Side-chain replacements in a minibinder against HigA

The target is the HTH-type transcriptional regulator/antitoxin HigA from Arcicella.

Target sequence: MITIIINKIKRRLDTNYLTPVAMPPSDLLRNEIKERGLKQTDLAEKLGISQPFLNCLLKEKKKVSIELAIRLEEVLDIEAEQWVKLQRLFDKIETRNKTEQSLQNLNISS

Starting minibinder: SRLSPEAREKRIRNAIRSYGYEIGYISRKSREAAGLPPYTPEEIRELAEQIVRYVFFLDEAAQ

The two are predicted to dock like this:
Amino acid sequence: MITIIINKIKRRLDTNYLTPVAMPPSDLLRNEIKERGLKQTDLAEKLGISQPFLNCLLKEKKKVSIELAIRLEEVLDIEAEQWVKLQRLFDKIETRNKTEQSLQNLNISS
Amino acid sequence: SRLSPEAREKRIRNAIRSYGYEIGYISRKSREAAGLPPYTPEEIRELAEQIVRYVFFLDEAAQ
């Protein structure tokens, strides 16, 4: 479902100029907490995690696992696929950027 | 199990917000880097609503 949605949106928004940019899952989670007026203690309890662990997720010190993505879907009604793909894409782009920088520092990519 | 009409609408609204937020973030960053004006939040939201509701309709019809 998410792949169809994202591809249709990208086609409508003209994607010929894309720069490698990714939104971390923590940014989506912070937005949902704000939009819903959630308390972190209540959200952590519903997710079956500690409040310190939730805080680490919000600060990007911990990643969204597949297991957590399933719990996020159950609690927030946002598809686990969106959480998993955000995390995967963010990690991929961060790794790519670090690799390209390392290659540029070694004068290989030119 | 099958979602109630109210639960389904809640999922649709959440999807419009979450996908619209993601695409808005990415398109704004990408267009800025290319020296292009950003899409307005309203353009992103309207497009996201149109596509999300269509995809949810197709998914329901396939069930």

All structures and outcomes here come from computation, so better and worse describe predicted interfaces rather than measured affinities.

What does Y25M/Q50M do to the starting binder? Tyr25, in its first helix, lies against the target's Val21, Met23 and Asp27, while Gln50, in its second, has no stable partner.

Result: The mutant ranks worse and cannot be placed reliably on the target. Losing the broad aromatic ring may matter, but the two replacements cannot be separated. The starting binder remains the working design, the one each mutant is built from and compared with until another ranks better.

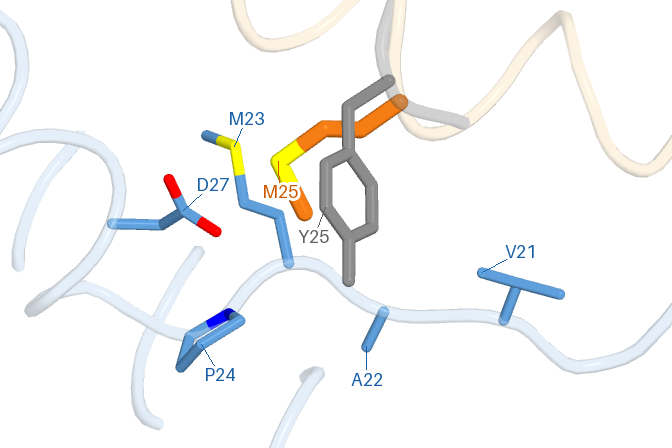
Y25M is overlaid on the earlier pose near target Val21, Met23 and Asp27, with the old side chain gray, the new one orange and target residues blue. Each close-up shows one of several predicted models, with close polar atoms joined by dashes; the text counts only contacts that most of the models share.

How does Y54L fare? The binder's Tyr54, in the second helix, makes no lasting contact with the target.

Result: It is strongly disfavored by the calculation, and its pose is uncertain. The contacts do not explain why.

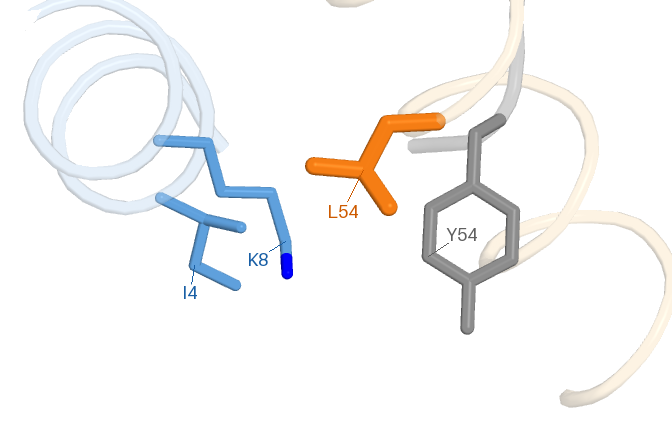
Y54L is overlaid on the earlier pose near target Ile4 and Lys8.

What follows from Y19T/F56L? The binder's Tyr19 touches target Ile2, Ile6 and Gln82 and hydrogen-bonds to Glu79, while its Phe56 rests on target Met1.

Result: The mutant underperforms in silico, with no dependable binding mode. Both replacements shrink an aromatic side chain, which may leave the target's nonpolar N-terminal residues less well covered.

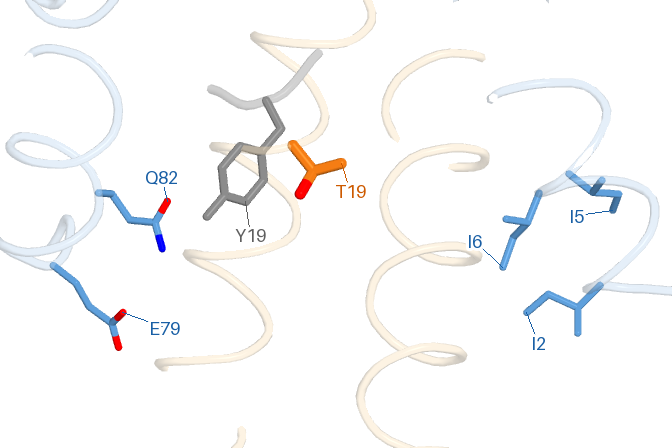
Y19T is shown with target Ile2, Ile6, Glu79 and Gln82.

What is the effect of I51W? Ile51, in the binder's second helix, meets target Ile5 and Ile9.

Result: The mutant ranks far worse, and the model settles on no clear placement. Tryptophan is also hydrophobic, but its rigid double ring may be too bulky between these helices.

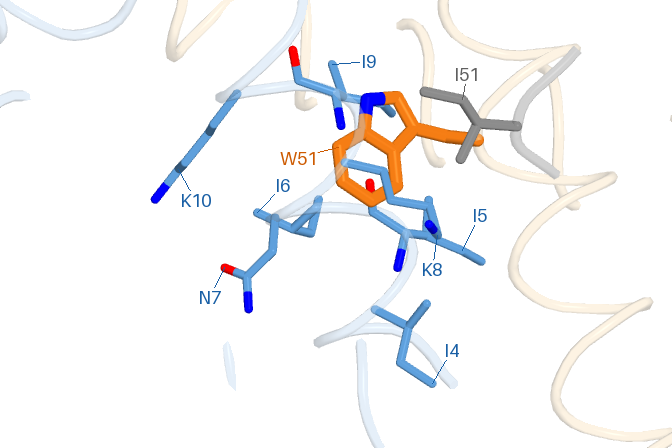
I51W is overlaid on the earlier pose beside target residues Ile4 to Lys10.

What happens with R11H/S30Q/R31M? In the binder's first helix, Arg11 forms a salt bridge with target Glu73, Ser30 touches target Tyr17 and Leu18, and Arg31 also touches that tyrosine.

Result: The mutant is predicted to bind worse, in no well-defined orientation. Mostly uncharged histidine would be a poor partner for Glu73, though any of the three replacements could be responsible.

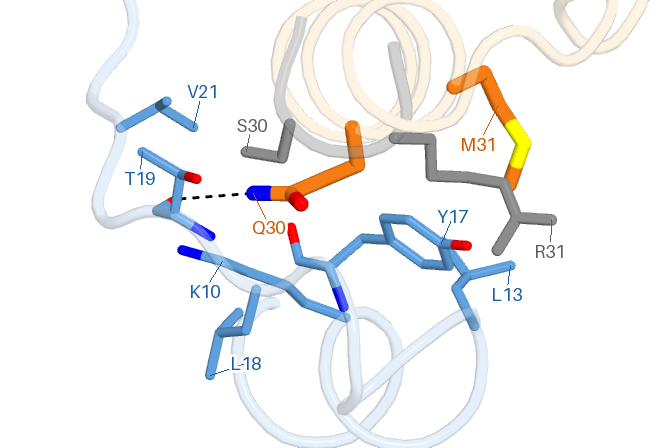
S30Q and R31M are shown with target Leu13, Tyr17, Leu18 and Val21.

What does G24S do? Gly24 sits in the binder's first helix without a regular target contact.

Result: The modelled interface improves, and G24S enters the working design. Ser24 has no regular contact either, but the binder shifts. Its Tyr25 gains target Ala22 and Pro24, and its Arg11 rests against Glu73. Its Ser18 loses contact with Ile78 and a backbone hydrogen bond to Gln82, and its Tyr21 loses a hydrogen bond to Asp27. The benefit is probably indirect, perhaps because serine is less flexible than glycine in a helix.

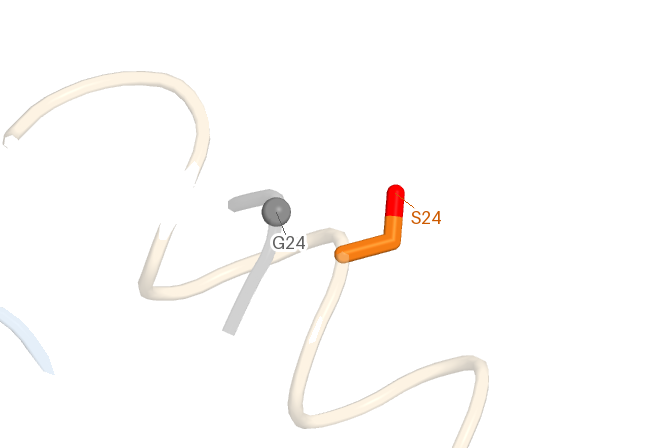
G24S is shown with no target residue close enough to draw.

How does R17K compare? The binder's Arg17 pairs with target Glu32 and touches Glu35, close to the like charge of target Arg36.

Result: It ranks much worse, leaving the pose unresolved. Since lysine keeps the charge, arginine's reach and broad hydrogen-bonding end are likely what count here.

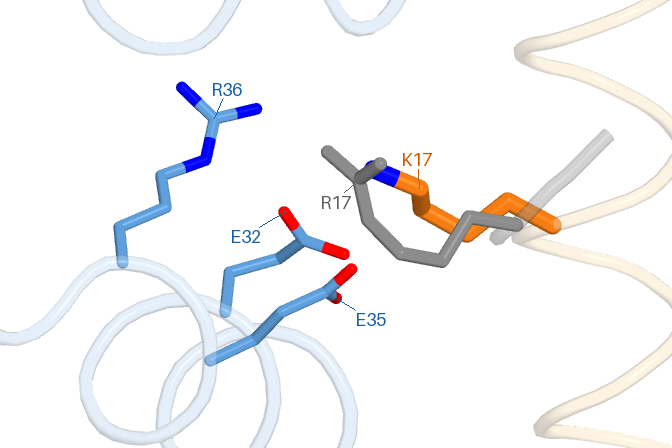
R17K is shown with target Glu32, Glu35 and Arg36.

What comes of S18Q? Ser18, in the binder's first helix, now sits against target Leu28.

Result: The calculation strongly disfavors it and finds no trustworthy arrangement. A long polar side chain may fit poorly beside this leucine.

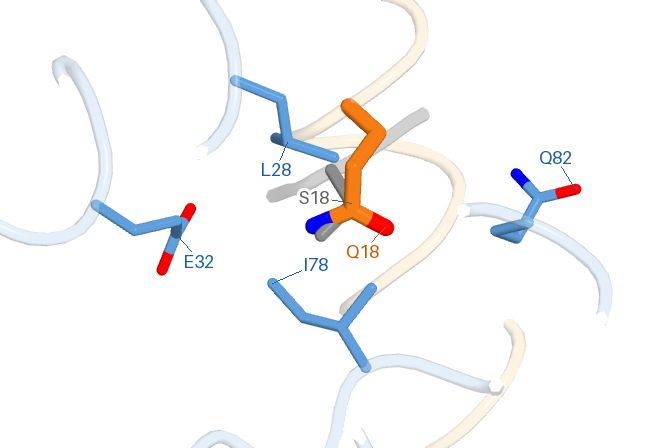
S18Q is shown with target Leu28, Glu32, Ile78 and Gln82.

What about Y19F/L36E? The binder's Tyr19 now touches target Gln82, and Leu36, in the loop between its helices, has no consistent partner.

Result: The mutant badly underperforms in silico, and its placement is unreliable. Either the missing hydroxyl or the new charge in the loop could be the cause, and the contacts do not say which.

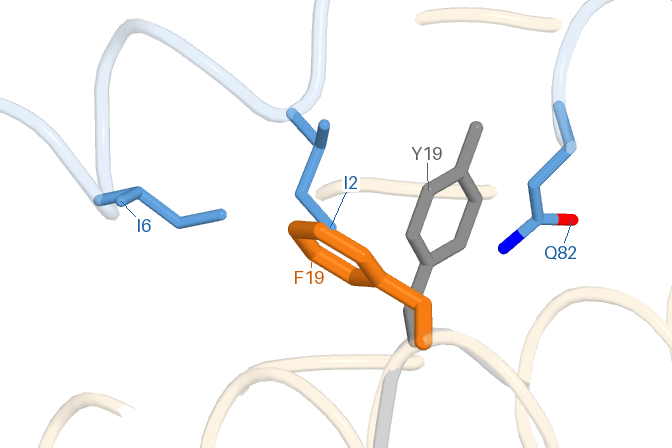
Y19F is overlaid on the earlier pose near target Ile2, Ile6 and Gln82.

How does R17F/S18A/Y54R turn out? The binder's Arg17 engages target Glu32 and Glu35, its Ser18 touches Leu28, and its Tyr54 has no persistent contact.

Result: Predicted binding is far worse, with no convincing pose. Phenylalanine cannot form the salt bridge to Glu32, but replacing Arg17 or Tyr54 alone was already costly, so the blame cannot be assigned.

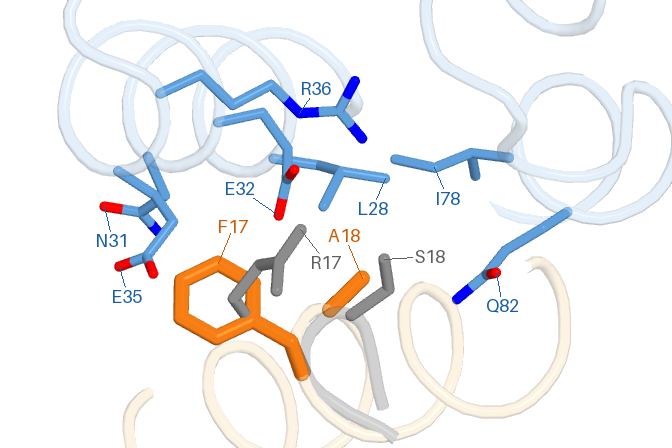
R17F and S18A are overlaid on the earlier pose near target Leu28, Glu32, Glu35 and Gln82.

What does R11K/I51S change? The binder's Arg11 now forms salt bridges with target Glu73, Asp77 and Glu79, while its Ile51 has no stable contact in this pose.

Result: The modelled interface deteriorates sharply. Lys11 pairs only with Asp77, and Ser51 touches target Ile9. The binder moves, and its Glu22 gains bonds to target Lys10 and Gln82, but its own Lys10 and Asn14 lose contacts with Asp77. Lysine may span the acidic patch less well than arginine, although I51S could also contribute.

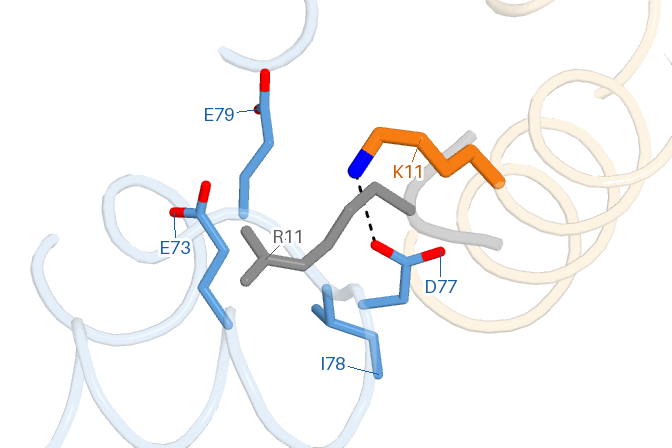
R11K is shown with target Glu73, Asp77, Ile78 and Glu79.

What is the outcome of R11N/S18D? The binder's Arg11 faces that same acidic patch, and its Ser18 adjoins target Leu28.

Result: This mutant ranks far worse and has no reliable docking position. Removing a positive charge and adding a negative one probably suits this acidic surface poorly.

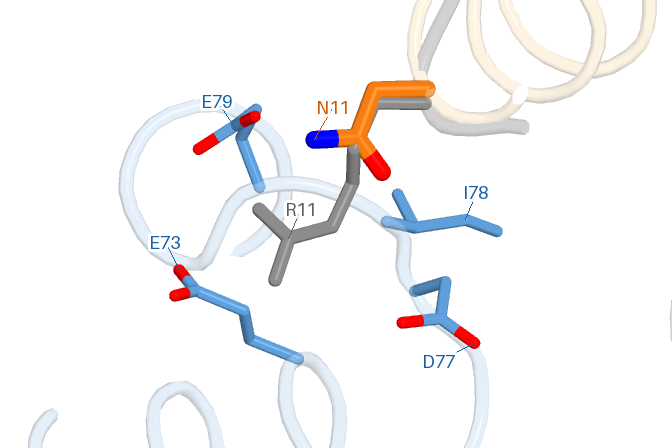
R11N is overlaid on the earlier pose near target Glu73, Asp77 and Glu79.

How does S18V fare? It replaces the binder serine that touches target Leu28.

Result: It is favored by the calculation and joins G24S in the working design. Val18 contacts target Leu28 and Gln82. The binder's Asn14 gains a hydrogen bond to Glu79 and its Tyr21 one to Glu32, while its Arg11 gives up Glu73 and some contact with Asp77. A compact nonpolar side chain seems to fill this site better than serine or the longer, polar glutamine.

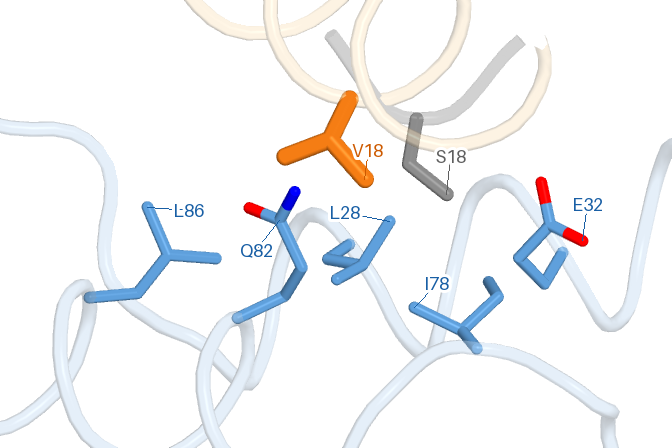
S18V is shown with target Leu28, Ile78, Gln82 and Leu86.

What does S30I do? Ser30, late in the binder's first helix, only grazes target Leu13, Asp14, Thr15 and Leu18.

Result: The mutant ranks worse. The pose shifts and Ile30 finds no lasting partner, so the added hydrophobic surface apparently goes unused.

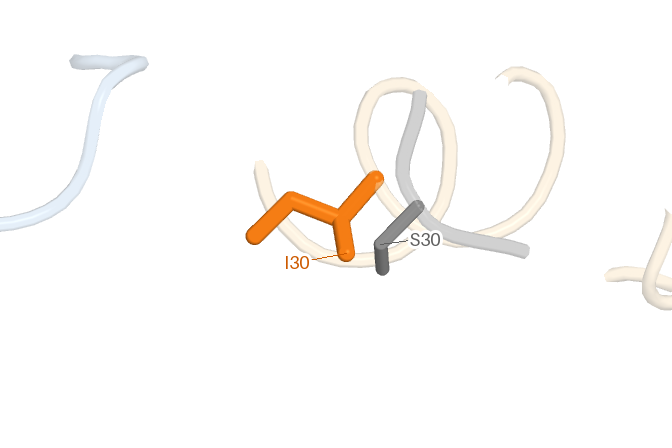
S30I is shown with the old binder overlaid on the new pose and no target residue near enough to draw.

What happens with E22M/I23L/I26K? The binder's Glu22 pairs with target Lys10 and touches Met23 and Leu86. Its Ile23 brushes target Leu13, and its Ile26 rests on Leu13 and Val21.

Result: The mutant is predicted to bind much worse. In a shifted pose, Met22 keeps only target Met23, Leu23 skims Tyr17, and Lys26 lies along Tyr17, Thr19 and Val21. Lost contact with target Leu13 and Leu86 may contribute, but no single replacement is isolated.

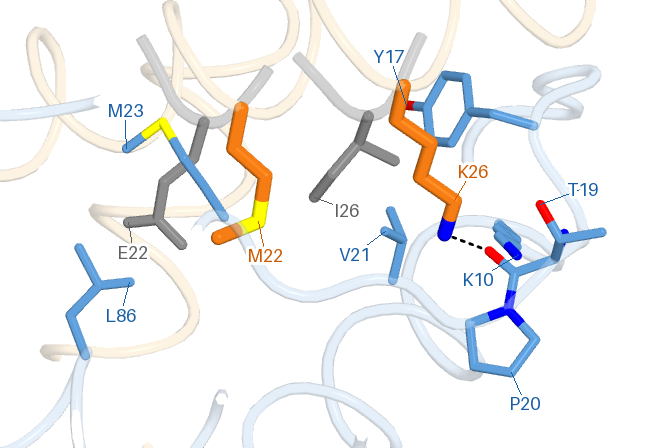
I26K and E22M are shown with target Lys10, Tyr17, Val21, Met23 and Leu86.

What follows from E22R/L47S? The binder's Glu22 contacts target Lys10, Met23 and Leu86, while Leu47, in its second helix, has no regular partner.

Result: The mutant outperforms the working design in silico, and both replacements are kept. As the pose shifts, Arg22 retains target Met23 and Leu86 and hydrogen-bonds to the backbone of Leu13, which the binder's Tyr19 now touches too. Ser47 makes no stable contact. Arginine's long stem and polar tip plausibly suit this mixed surface, though L47S may share the credit. The salt bridge from position 22 to target Lys10 appears dispensable.

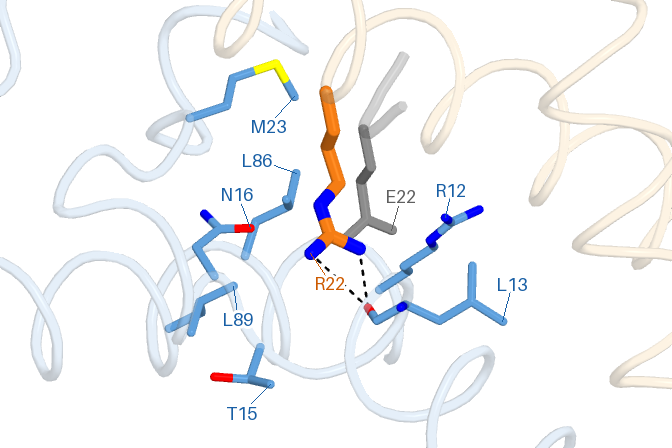
E22R is shown with target Leu13, Thr15, Met23 and Leu86.

How does S30I behave in this background? The binder's Ser30 now has no consistent target contact.

Result: The calculation disfavors it. Ile30 makes only glancing contact with target Val21, while the binder's Val18 gains Leu86 and its Lys29 gains Val21. These contacts do not account for the decline.

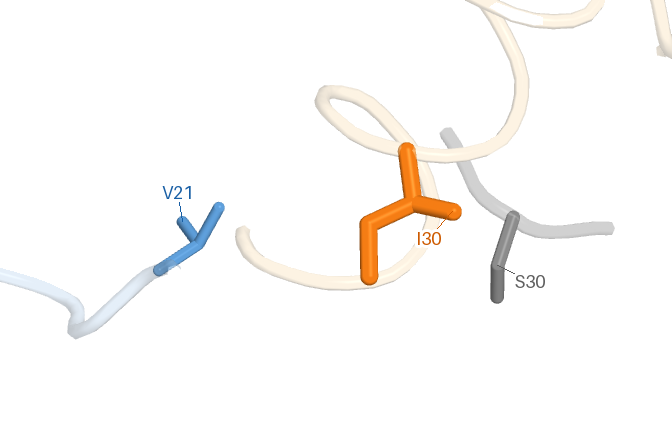
S30I is shown with target Val21.

What does S30I/V55E/A61L do? The binder's Ser30 and Ala61 have no stable partners, and Val55, in its second helix, lightly touches target Ile9.

Result: The modelled interface improves, and all three replacements are carried forward. Ile30 settles against target Val21, Glu55 forms a salt bridge with target Lys10, and Leu61 has no lasting contact. The binder's Tyr19 trades Leu13 for a hydrogen bond to Thr15, and its Ile26 gains Asp14. Because S30I alone ranked worse, the gain seems to need one or both of its companions. The new salt bridge is a plausible but untested reason.

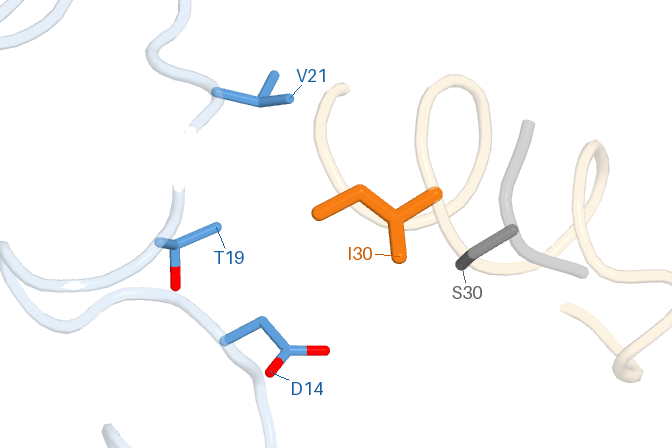
S30I is shown with target Asp14, Thr19 and Val21.

What is the effect of Y25L/I26V? The binder's Tyr25 covers target Val21, Ala22, Met23, Pro24 and Asp27, and its Ile26 touches Asp14 and Thr15.

Result: The mutant ranks far worse and is set aside. Leu25 keeps only target Val21 and Met23, and Val26 moves to Leu13. The shifted binder gains contacts with Ile6 and Ile9, but its Tyr19 loses Thr15. The smaller side chains probably cover the target's loop less well, although their separate effects are unknown.

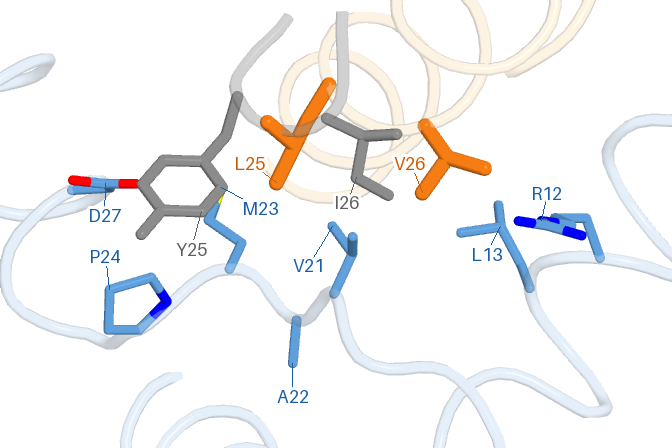
Y25L and I26V are shown with target Leu13, Val21, Met23, Pro24 and Asp27.

The best design overall carries S18V/E22R/G24S/S30I/L47S/V55E/A61L. It ranks far better than the start, and its interface is predicted with confidence.

Final sequence: SRLSPEAREKRIRNAIRVYGYRISYISRKIREAAGLPPYTPEEIRESAEQIVRYEFFLDELAQ

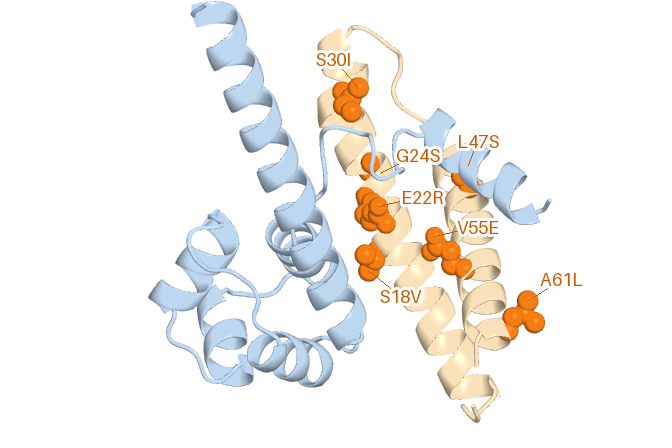
The final complex shows the target in pale blue, the binder in pale orange and the side chains that differ from the start as orange spheres.

For this target, the predictions favor a first helix with a largely nonpolar center and charged flanks. The center uses a compact valine at binder position 18 against target Leu28, Gln82 and Leu86, with Tyr21 and the long Arg22 over Met23 and a broad ring at 25 along Val21 to Pro24. The binder's Tyr19, Ile23 and Ile26 meet target Leu13 to Thr15. On the acidic side, the predictions favor arginine at 17 for target Glu32, and the best design keeps Lys10, Arg11 and Asn14 facing target Asp77 to Glu81. Serine is preferred to glycine at 24, apparently indirectly.

In the binder's second helix, Ile51 and Tyr54 cover the target's N-terminal helix, and Glu55 pairs with target Lys10. The calculations argue against lysine at 17, glutamine at 18, tryptophan at 51, leucine at 54 and isoleucine at 30 on its own. Replacing Arg11, Tyr19 or Tyr25 also looks unfavorable, though that evidence comes only from combined mutants.